User: The target is the TerB family tellurite resistance protein from Maribacter sp., and the binder is an antibody Fv with a heavy and a light chain, each numbered sequentially from its first residue.
Target: MENIKEKLHHNLGKLFYAVAMADKKIEVEEITVFKTEIRNRWGDPDVKQNELAVKGHHEIINVFTQLQAITAESDSCFNEFSEFYNEHKNLFSTDIKKRIWNTAQAIALSFAHKNKSELILLAKLKILLEK
Starting antibody: VH: QVQLQQSGPELVRPGVSVKISCKGSGYTFTDNFVHWVKQSHAESLEWIGVIDVSNGESNYNQKFKDKATMTVDISSSTAYLELARLTSEDSAIYYCARIDPSINGLVYWGQGTLVTVSS VL: DIVMTQTPKFLLVSAGDKVTITCKASQSILDDVTWYQQKPGQSPKLLIYYSYNRAAGVPDRFTGSGYGTDFTFTISTVQAEDLAVYFCQQYFTGRLTFGGGTKVEIK

Predicted structure:
Amino acid sequence: MENIKEKLHHNLGKLFYAVAMADKKIEVEEITVFKTEIRNRWGDPDVKQNELAVKGHHEIINVFTQLQAITAESDSCFNEFSEFYNEHKNLFSTDIKKRIWNTAQAIALSFAHKNKSELILLAKLKILLEK
Amino acid sequence: QVQLQQSGPELVRPGVSVKISCKGSGYTFTDNFVHWVKQSHAESLEWIGVIDVSNGESNYNQKFKDKATMTVDISSSTAYLELARLTSEDSAIYYCARIDPSINGLVYWGQGTLVTVSS
Amino acid sequence: DIVMTQTPKFLLVSAGDKVTITCKASQSILDDVTWYQQKPGQSPKLLIYYSYNRAAGVPDRFTGSGYGTDFTFTISTVQAEDLAVYFCQQYFTGRLTFGGGTKVEIK
């Protein structure tokens, strides 16, 4: 269970990086928005604020940050997520799919990155999640 | 037991090159990124860059782009740091290190490779 | 690149004293600060990650706090074994930068 949950968060980092990098560049302001969105949408609600022992969403953030550090290709990261999704569809409940979709949209729309590349990637994601 | 193994110390003359290796053992890596860090003295840590050992993609600190070359042997997942045209300013301990996916920092460190450039 | 300004550079303290070290980032990095301890002759050891979280096996006397640009690392009751150089580090963009280090000596 925990190992599979770590793999899910790891692959979510790849997906959200692919969305952010669809335009071939990530601005500093987008990094702040991304990390804030992940904390808000993927943070564990059972973790006490004062303890700040937060799980799972740090892995999403760290994977994104590592991929950004080497300027990984958006398409490659999306394909890796797609392979994981197809191999582990049982991990993706309707609620998780909705959360993934809403997060990807928020990333694509932040700072007005409303270009063709991001819309195409979102369309690919929607088709993937409906399978 | 989870440690990165680096090649041994180097004593070299100015103007030559050295190549340092870094290989993990007894550990299944969840990511493929190896970082390199220079320590010239006890109160100085400088990031050199990062390389993906699965494909060789890398990014450098601008300060080191003309000095350092990071490479990888993909089949053995061994990372290498080559330092070119050495001067006394290159004398330092060089570390390889890796991040744990849930931590925003370098959890796994090699033992360090001392490079001494004597004139 | 993001500059991490660490103060003080040196502390001479007695066992039992409280040690406080600060780092200031040149821009907001949210909670993306890490603290390391490096004892003489050893590799750095990660103590605190994401500003507040202790790594496994790190004693409770080591704590971190801060968000945005101003970060604090504290040793509540310093022990002789805590003689080391301490570093802060940021990883906000995937390009690591370190603070200048704080040497802590015990009288």
All structures and binding outcomes discussed here are computed predictions, not laboratory measurements.
Take light Y50L+F92L+G94W first. In the parent sequence, Y50 in CDR-L2 packs against the target's H58 and hydrogen-bonds to its N62. In CDR-L3, F92 packs on I31, T32 and K35 and makes a backbone hydrogen bond to K35, while G94 only grazes T65 and A69. What would you expect if this mutant were tested against the target?

Reply: Expect weaker binding, probably by a wide margin, so the parent sequence stays. The model finds no trustworthy placement for any of the three new residues, so their contacts can't be read. One plausible factor is that leucine has neither tyrosine's hydroxyl nor an aromatic ring, but the three mutations can't be separated.

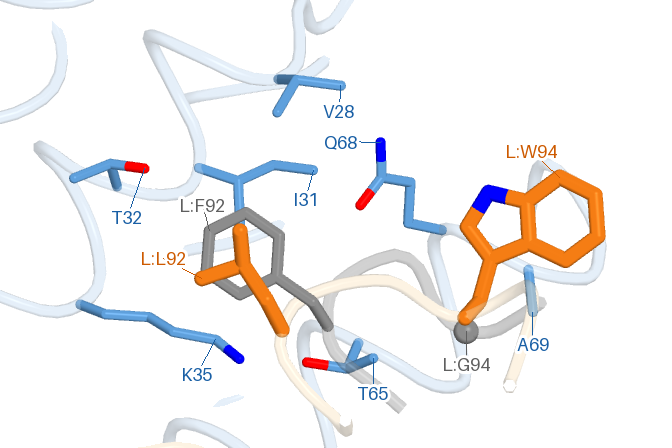
Light F92L and G94W, with old side chains in gray, new ones in orange and target residues V28, I31, T32, K35, T65, Q68 and A69 in blue. Here and below, any dashes link polar atoms that lie close in one sampled model; some don't hold up in repeat predictions, and the text doesn't count them.

User: Give a verdict on heavy F33N+E57M+S102Y: tighter, looser or the same? F33 in CDR-H1 packs on the target's Q66 and I70. E57 in CDR-H2 lies near I70 with little contact, and S102 in CDR-H3 does much the same beside H58, E59 and N62.

Reply: Tighter, by prediction, and this mutant becomes the parent sequence. The N33 side chain now hydrogen-bonds to the backbone of Q66, M57 packs on I70, and Y102 hydrogen-bonds to E6 and E59 while packing on E6, V54 and E59. Heavy V50 also gains packing on A69 and I70. A likely reason is that larger or better-matched side chains fill places that were poorly used, though no single mutation can claim the gain.

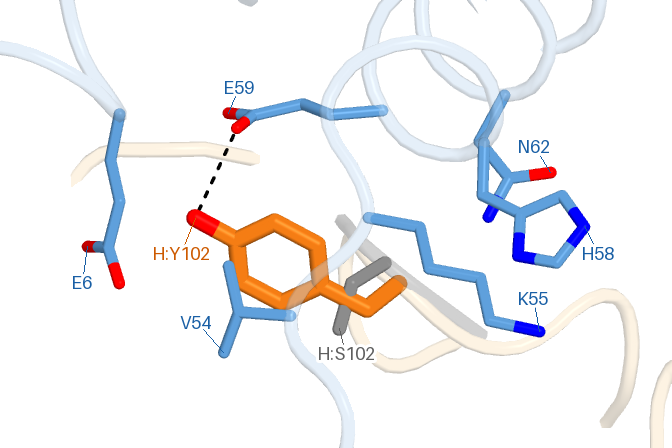
Heavy S102Y beside target residues E6, V54, K55, H58, E59 and N62.

User: I'm curious whether heavy N104D + light R54A is predicted to hold the target more firmly than the parent sequence does. N104 in CDR-H3 just brushes the target's N62, and R54 in CDR-L2 has no steady contact.

Reply: No, just as firmly, according to the prediction, so the parent sequence is kept. D104 still just brushes N62, and A54 touches nothing steadily. Both positions seem to sit at the margin of the interface, which may be why changing them matters little. Elsewhere contacts shuffle: light D32 gains a salt bridge with R39, while heavy Y102 loses its hydrogen bond to E59.

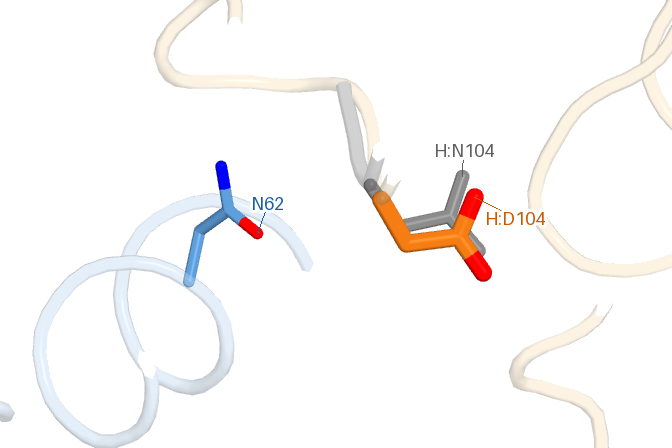
Heavy N104D beside target residue N62.

User: Can you tell me whether predicted binding gets worse or better with heavy F29R+Y102K? F29 in CDR-H1 packs on the target's H10, and Y102 has the hydrogen bonds to E6 and E59 and the packing on E6, V54 and E59 that you described.

Reply: Most likely neither, so the parent sequence is unchanged. R29 finds no steady partner, and K102 swaps tyrosine's contacts for a salt bridge with E6. The attraction between lysine's positive charge and that acid may offset the lost packing.

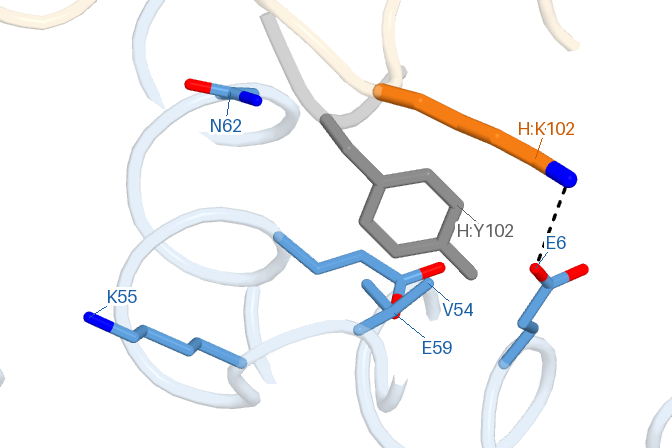
Heavy Y102K beside target residues E6, V54, K55, E59 and N62.

User: Does heavy D31Q + light S28G+G94W make the association less stable? Heavy D31, in CDR-H1, packs on the target's Q66. Light S28, in CDR-L1, barely reaches T32, and light G94 still has only slight contact with T65 and A69.

Reply: Yes, the association is predicted to become less stable, and the parent sequence stands. W94 does pack on Q68 and A69, but Q31 and G28 hold nothing steadily. Packing is also lost elsewhere: heavy V50 from I70, light Y50 from N62 and light T93 from I31. Perhaps the bulky tryptophan gains its own contacts at its neighbors' expense, but the mutations weren't tested apart.

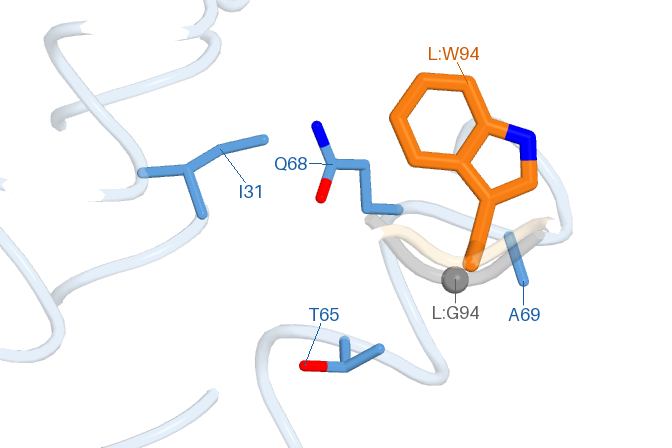
Light G94W beside target residues I31, T65, Q68 and A69.

User: What's the predicted binding outcome of light N53Y+T93D? N53 in CDR-L2 has no steady contact, and T93 in CDR-L3 packs on the target's I31.

Reply: A predicted improvement, and this mutant is the new parent sequence. Y53 now packs on V54 and H58, whereas D93 only skims I31, T65 and Q68. The likelier contributor is the tyrosine, whose aromatic ring adds packing where there was none, but the pair was only modelled together.

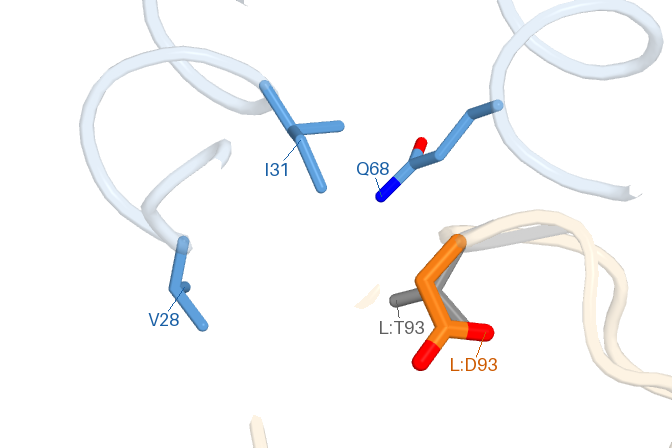
Light T93D beside target residues V28, I31 and Q68.

User: What would you expect if light Y50Q+F92M were applied? Y50 packs on the target's H58 and hydrogen-bonds to N62. F92 now packs on V28, I31 and K35, with its backbone hydrogen bond to K35.

Reply: Expect much weaker binding, likely, so the parent sequence remains. Q50 hydrogen-bonds to H58 instead, and M92 still packs on I31, T32 and K35 and keeps the backbone bond. What disappears is Y53's packing on V54 and H58, along with heavy I103's backbone hydrogen bond to N62. Both mutations remove an aromatic ring, which may loosen this light-chain cluster.

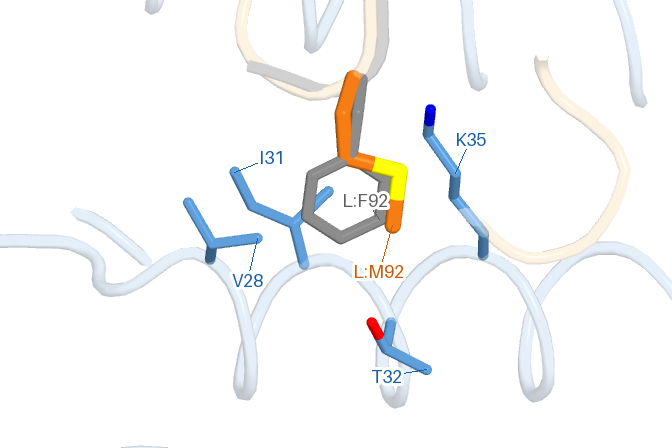
Light F92M beside target residues V28, I31, T32 and K35.

User: Give a verdict on heavy Y102T + light D32T+Y91P: tighter, looser or the same? Heavy Y102 now hydrogen-bonds to the target's E6 and packs on K55 and E59. Light D32, in CDR-L1, forms a salt bridge with K35, and light Y91, in CDR-L3, packs on T65.

Reply: Looser, and by a lot, in the prediction; the parent sequence holds. T102 keeps only packing on K55, T32 packs on K35 without a salt bridge, and P91 hardly meets T65. Threonine carries no charge to pair with K35, which is one probable cost among three simultaneous mutations.

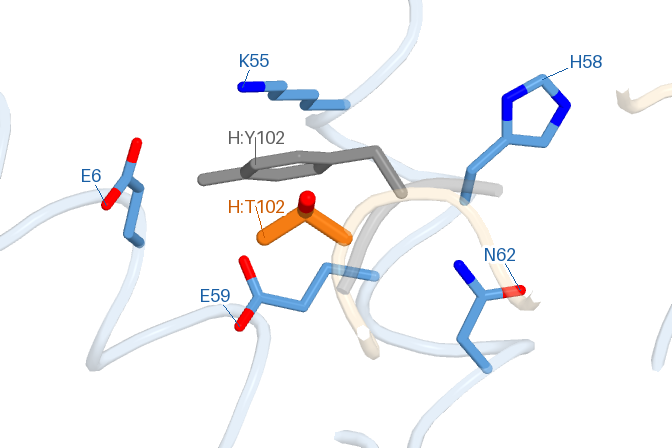
Heavy Y102T beside target residues E6, K55, H58, E59 and N62.

User: I'd like your insight on whether heavy N59S + light Y91F is predicted to hold the target more firmly than the parent sequence does. The N59 side chain, in CDR-H2, hydrogen-bonds to the backbone of the target's A69 and to T71. Light Y91 packs on T65.

Reply: No, just as firmly, by prediction, and the parent sequence carries on. S59 merely skirts A69 and I70, but F91 packs on both T65 and Q66. Phenylalanine keeps the aromatic ring, so its packing may make up for the hydrogen bonds lost at position 59.

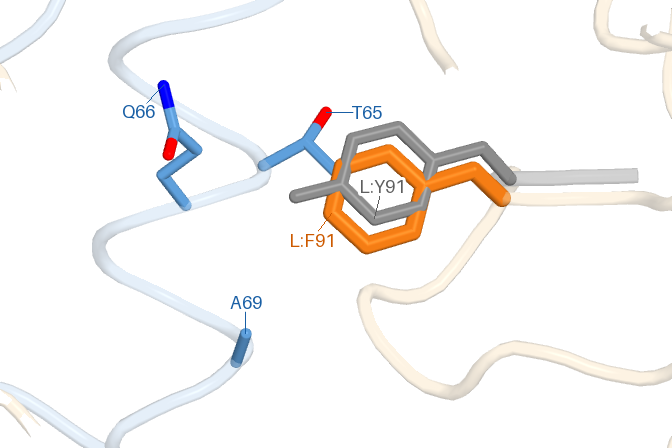
Light Y91F beside target residues T65, Q66 and A69.

User: Does predicted binding get worse or better with heavy N104G + light L30G? Heavy N104 still makes only light contact with the target's N62, while light L30, in CDR-L1, packs on T32 and K35.

Reply: Worse, most likely, so the parent sequence is retained. G104 makes the same light contact as before, but G30 touches nothing steadily. Glycine has no side chain to replace leucine's packing, which makes position 30 the likelier source of the loss, though the two weren't separated.

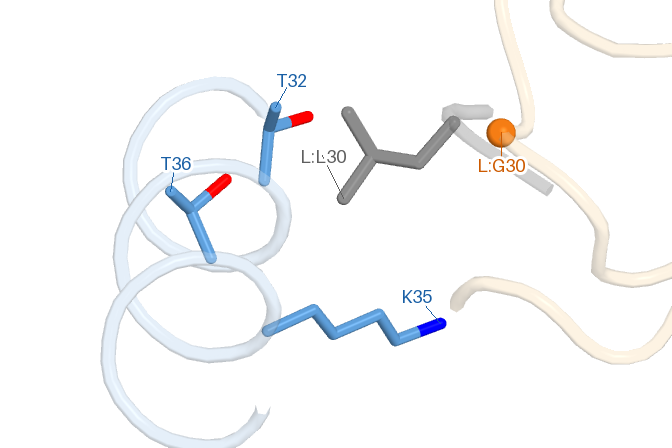
Light L30G beside target residues T32, K35 and T36.

User: Does light D31Y+D32E+Y50H make the association less stable? D31 and D32 in CDR-L1 form salt bridges with the target's R39 and K35 respectively, and Y50 has its packing on H58 and hydrogen bond to N62.

Reply: Yes, it is predicted to become less stable, and the parent sequence stays. E32 preserves the salt bridge with K35, but Y31 only skims R39 and H58, and H50 loses steady contact altogether. Tyrosine can't supply the negative charge that paired with R39, a plausible part of the loss.

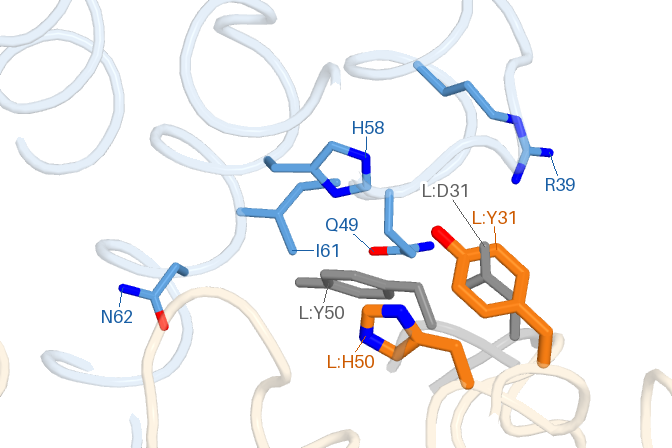
Light Y50H and D31Y beside target residues R39, Q49, H58, I61 and N62.

User: What's the predicted outcome of heavy D31E+D52W + light F92Y? Heavy D31 packs on the target's Q66, and D52 in CDR-H2 packs on I70. Light F92 packs on V28, I31 and K35, with the backbone hydrogen bond to K35.

Reply: A large predicted reduction, so the parent sequence is kept. This happens despite new contacts: W52 packs on Q66, L67 and I70, and Y92 adds hydrogen bonds to T32. Meanwhile E31 sits near the target's E2, heavy N33 loses its hydrogen bond to the Q66 backbone, and V50 loses its packing on A69 and I70. Repulsion between the two glutamates may contribute, but the mutations can't be told apart.

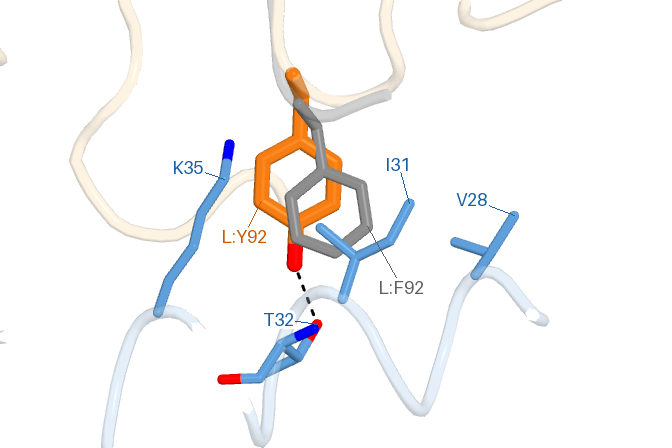
Light F92Y beside target residues V28, I31, T32 and K35.

User: What would you expect from heavy P101Y + light L30Y? P101, in CDR-H3, makes a backbone hydrogen bond to the target's N62, and light L30 packs on T32 and K35.

Reply: Expect far weaker binding, probably, with the parent sequence unchanged. Yet Y101 keeps that backbone bond and packs on H10, while Y30 packs on T32 and R39 and hydrogen-bonds to T36. Heavy N59's hydrogen bond to T71 and I103's backbone bond to N62 are lost, but the contacts don't clearly explain so large a drop.

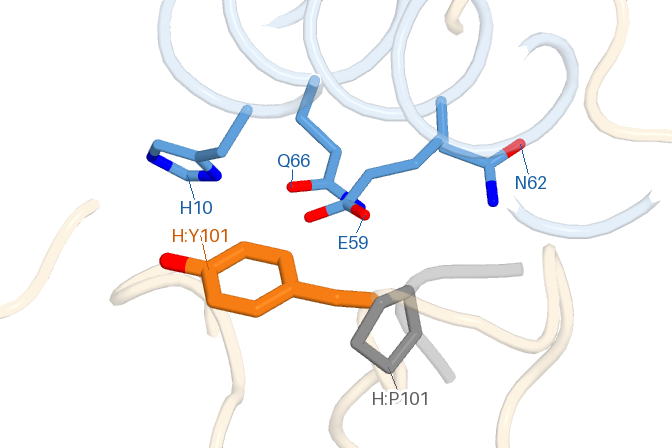
Heavy P101Y beside target residues H10, E59, N62 and Q66.

User: Give a verdict on heavy D52N+P101N: tighter, looser or the same? D52 packs on the target's I70, and P101 has its backbone hydrogen bond to N62.

Reply: Tighter, by prediction, and this mutant becomes the parent sequence. N52 still packs on I70, while N101 gives up the bond to N62 and hydrogen-bonds to E6. Y102 shifts too, leaving E6 and E59 and packing on H58. Asparagine's polar side chain can hydrogen-bond where proline's can't, which may help, though D52N could also contribute.

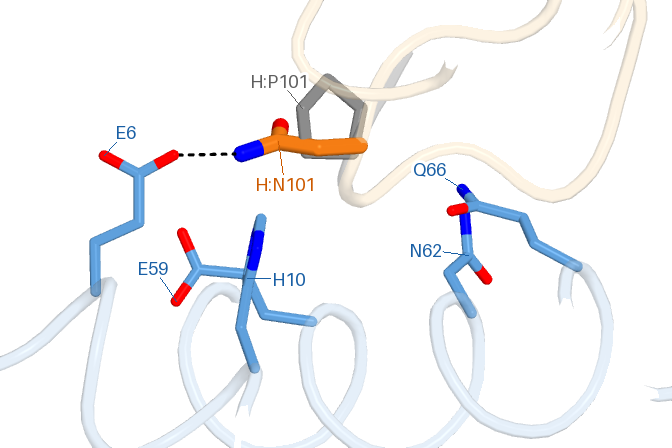
Heavy P101N beside target residues E6, H10, E59, N62 and Q66.

User: Which design is best overall, and what does this target want from a binder?

Reply: The best is the last parent sequence, carrying heavy F33N, D52N, E57M, P101N and S102Y with light N53Y and T93D. It is predicted to bind far better than the starting antibody.
Final design: VH: QVQLQQSGPELVRPGVSVKISCKGSGYTFTDNNVHWVKQSHAESLEWIGVINVSNGMSNYNQKFKDKATMTVDISSSTAYLELARLTSEDSAIYYCARIDNYINGLVYWGQGTLVTVSS VL: DIVMTQTPKFLLVSAGDKVTITCKASQSILDDVTWYQQKPGQSPKLLIYYSYYRAAGVPDRFTGSGYGTDFTFTISTVQAEDLAVYFCQQYFDGRLTFGGGTKVEIK

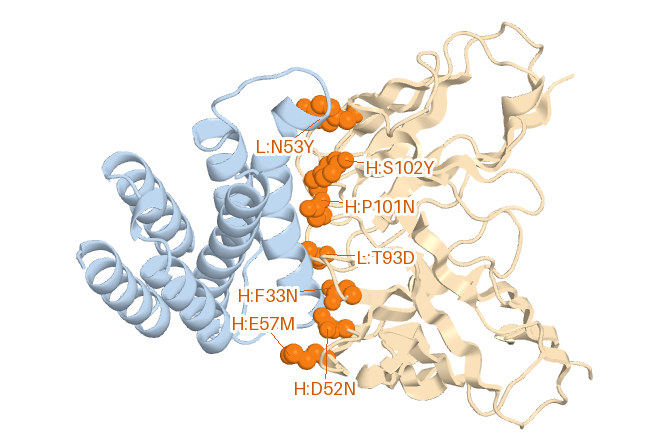
The whole final complex, with the target in pale blue, the binder in pale orange and the side chains that differ from the start as orange spheres.

The predictions favor a light chain that combines aromatic packing with negative charge. F92 sits against V28, I31 and K35, and every mutant replacing it with leucine, methionine or tyrosine is predicted to fare far worse, though always alongside other mutations. Y50 is similar: leucine, glutamine and histidine all appear in losing sets. Y53 adds packing on V54 and H58. D31 and D32 suit the basic R39 and K35, and L30 suits T32 and K35 better than glycine or tyrosine appears to.

On the heavy chain, the predictions favor N33 for the Q66 backbone, M57 for I70, and asparagine at 52 and 101. Tyrosine at 102 does well; lysine is tolerated there alongside F29R, but threonine appears in a losing set. D31 is best left alone, since neither glutamine nor glutamate comes through well.

What to avoid, with the same caution about combined mutations, is tryptophan at light 94 or heavy 52, tyrosine at heavy 101 and proline at light 91, where phenylalanine seems acceptable. New contacts alone are a poor guide, because several losing mutants gain some while disturbing their neighbors.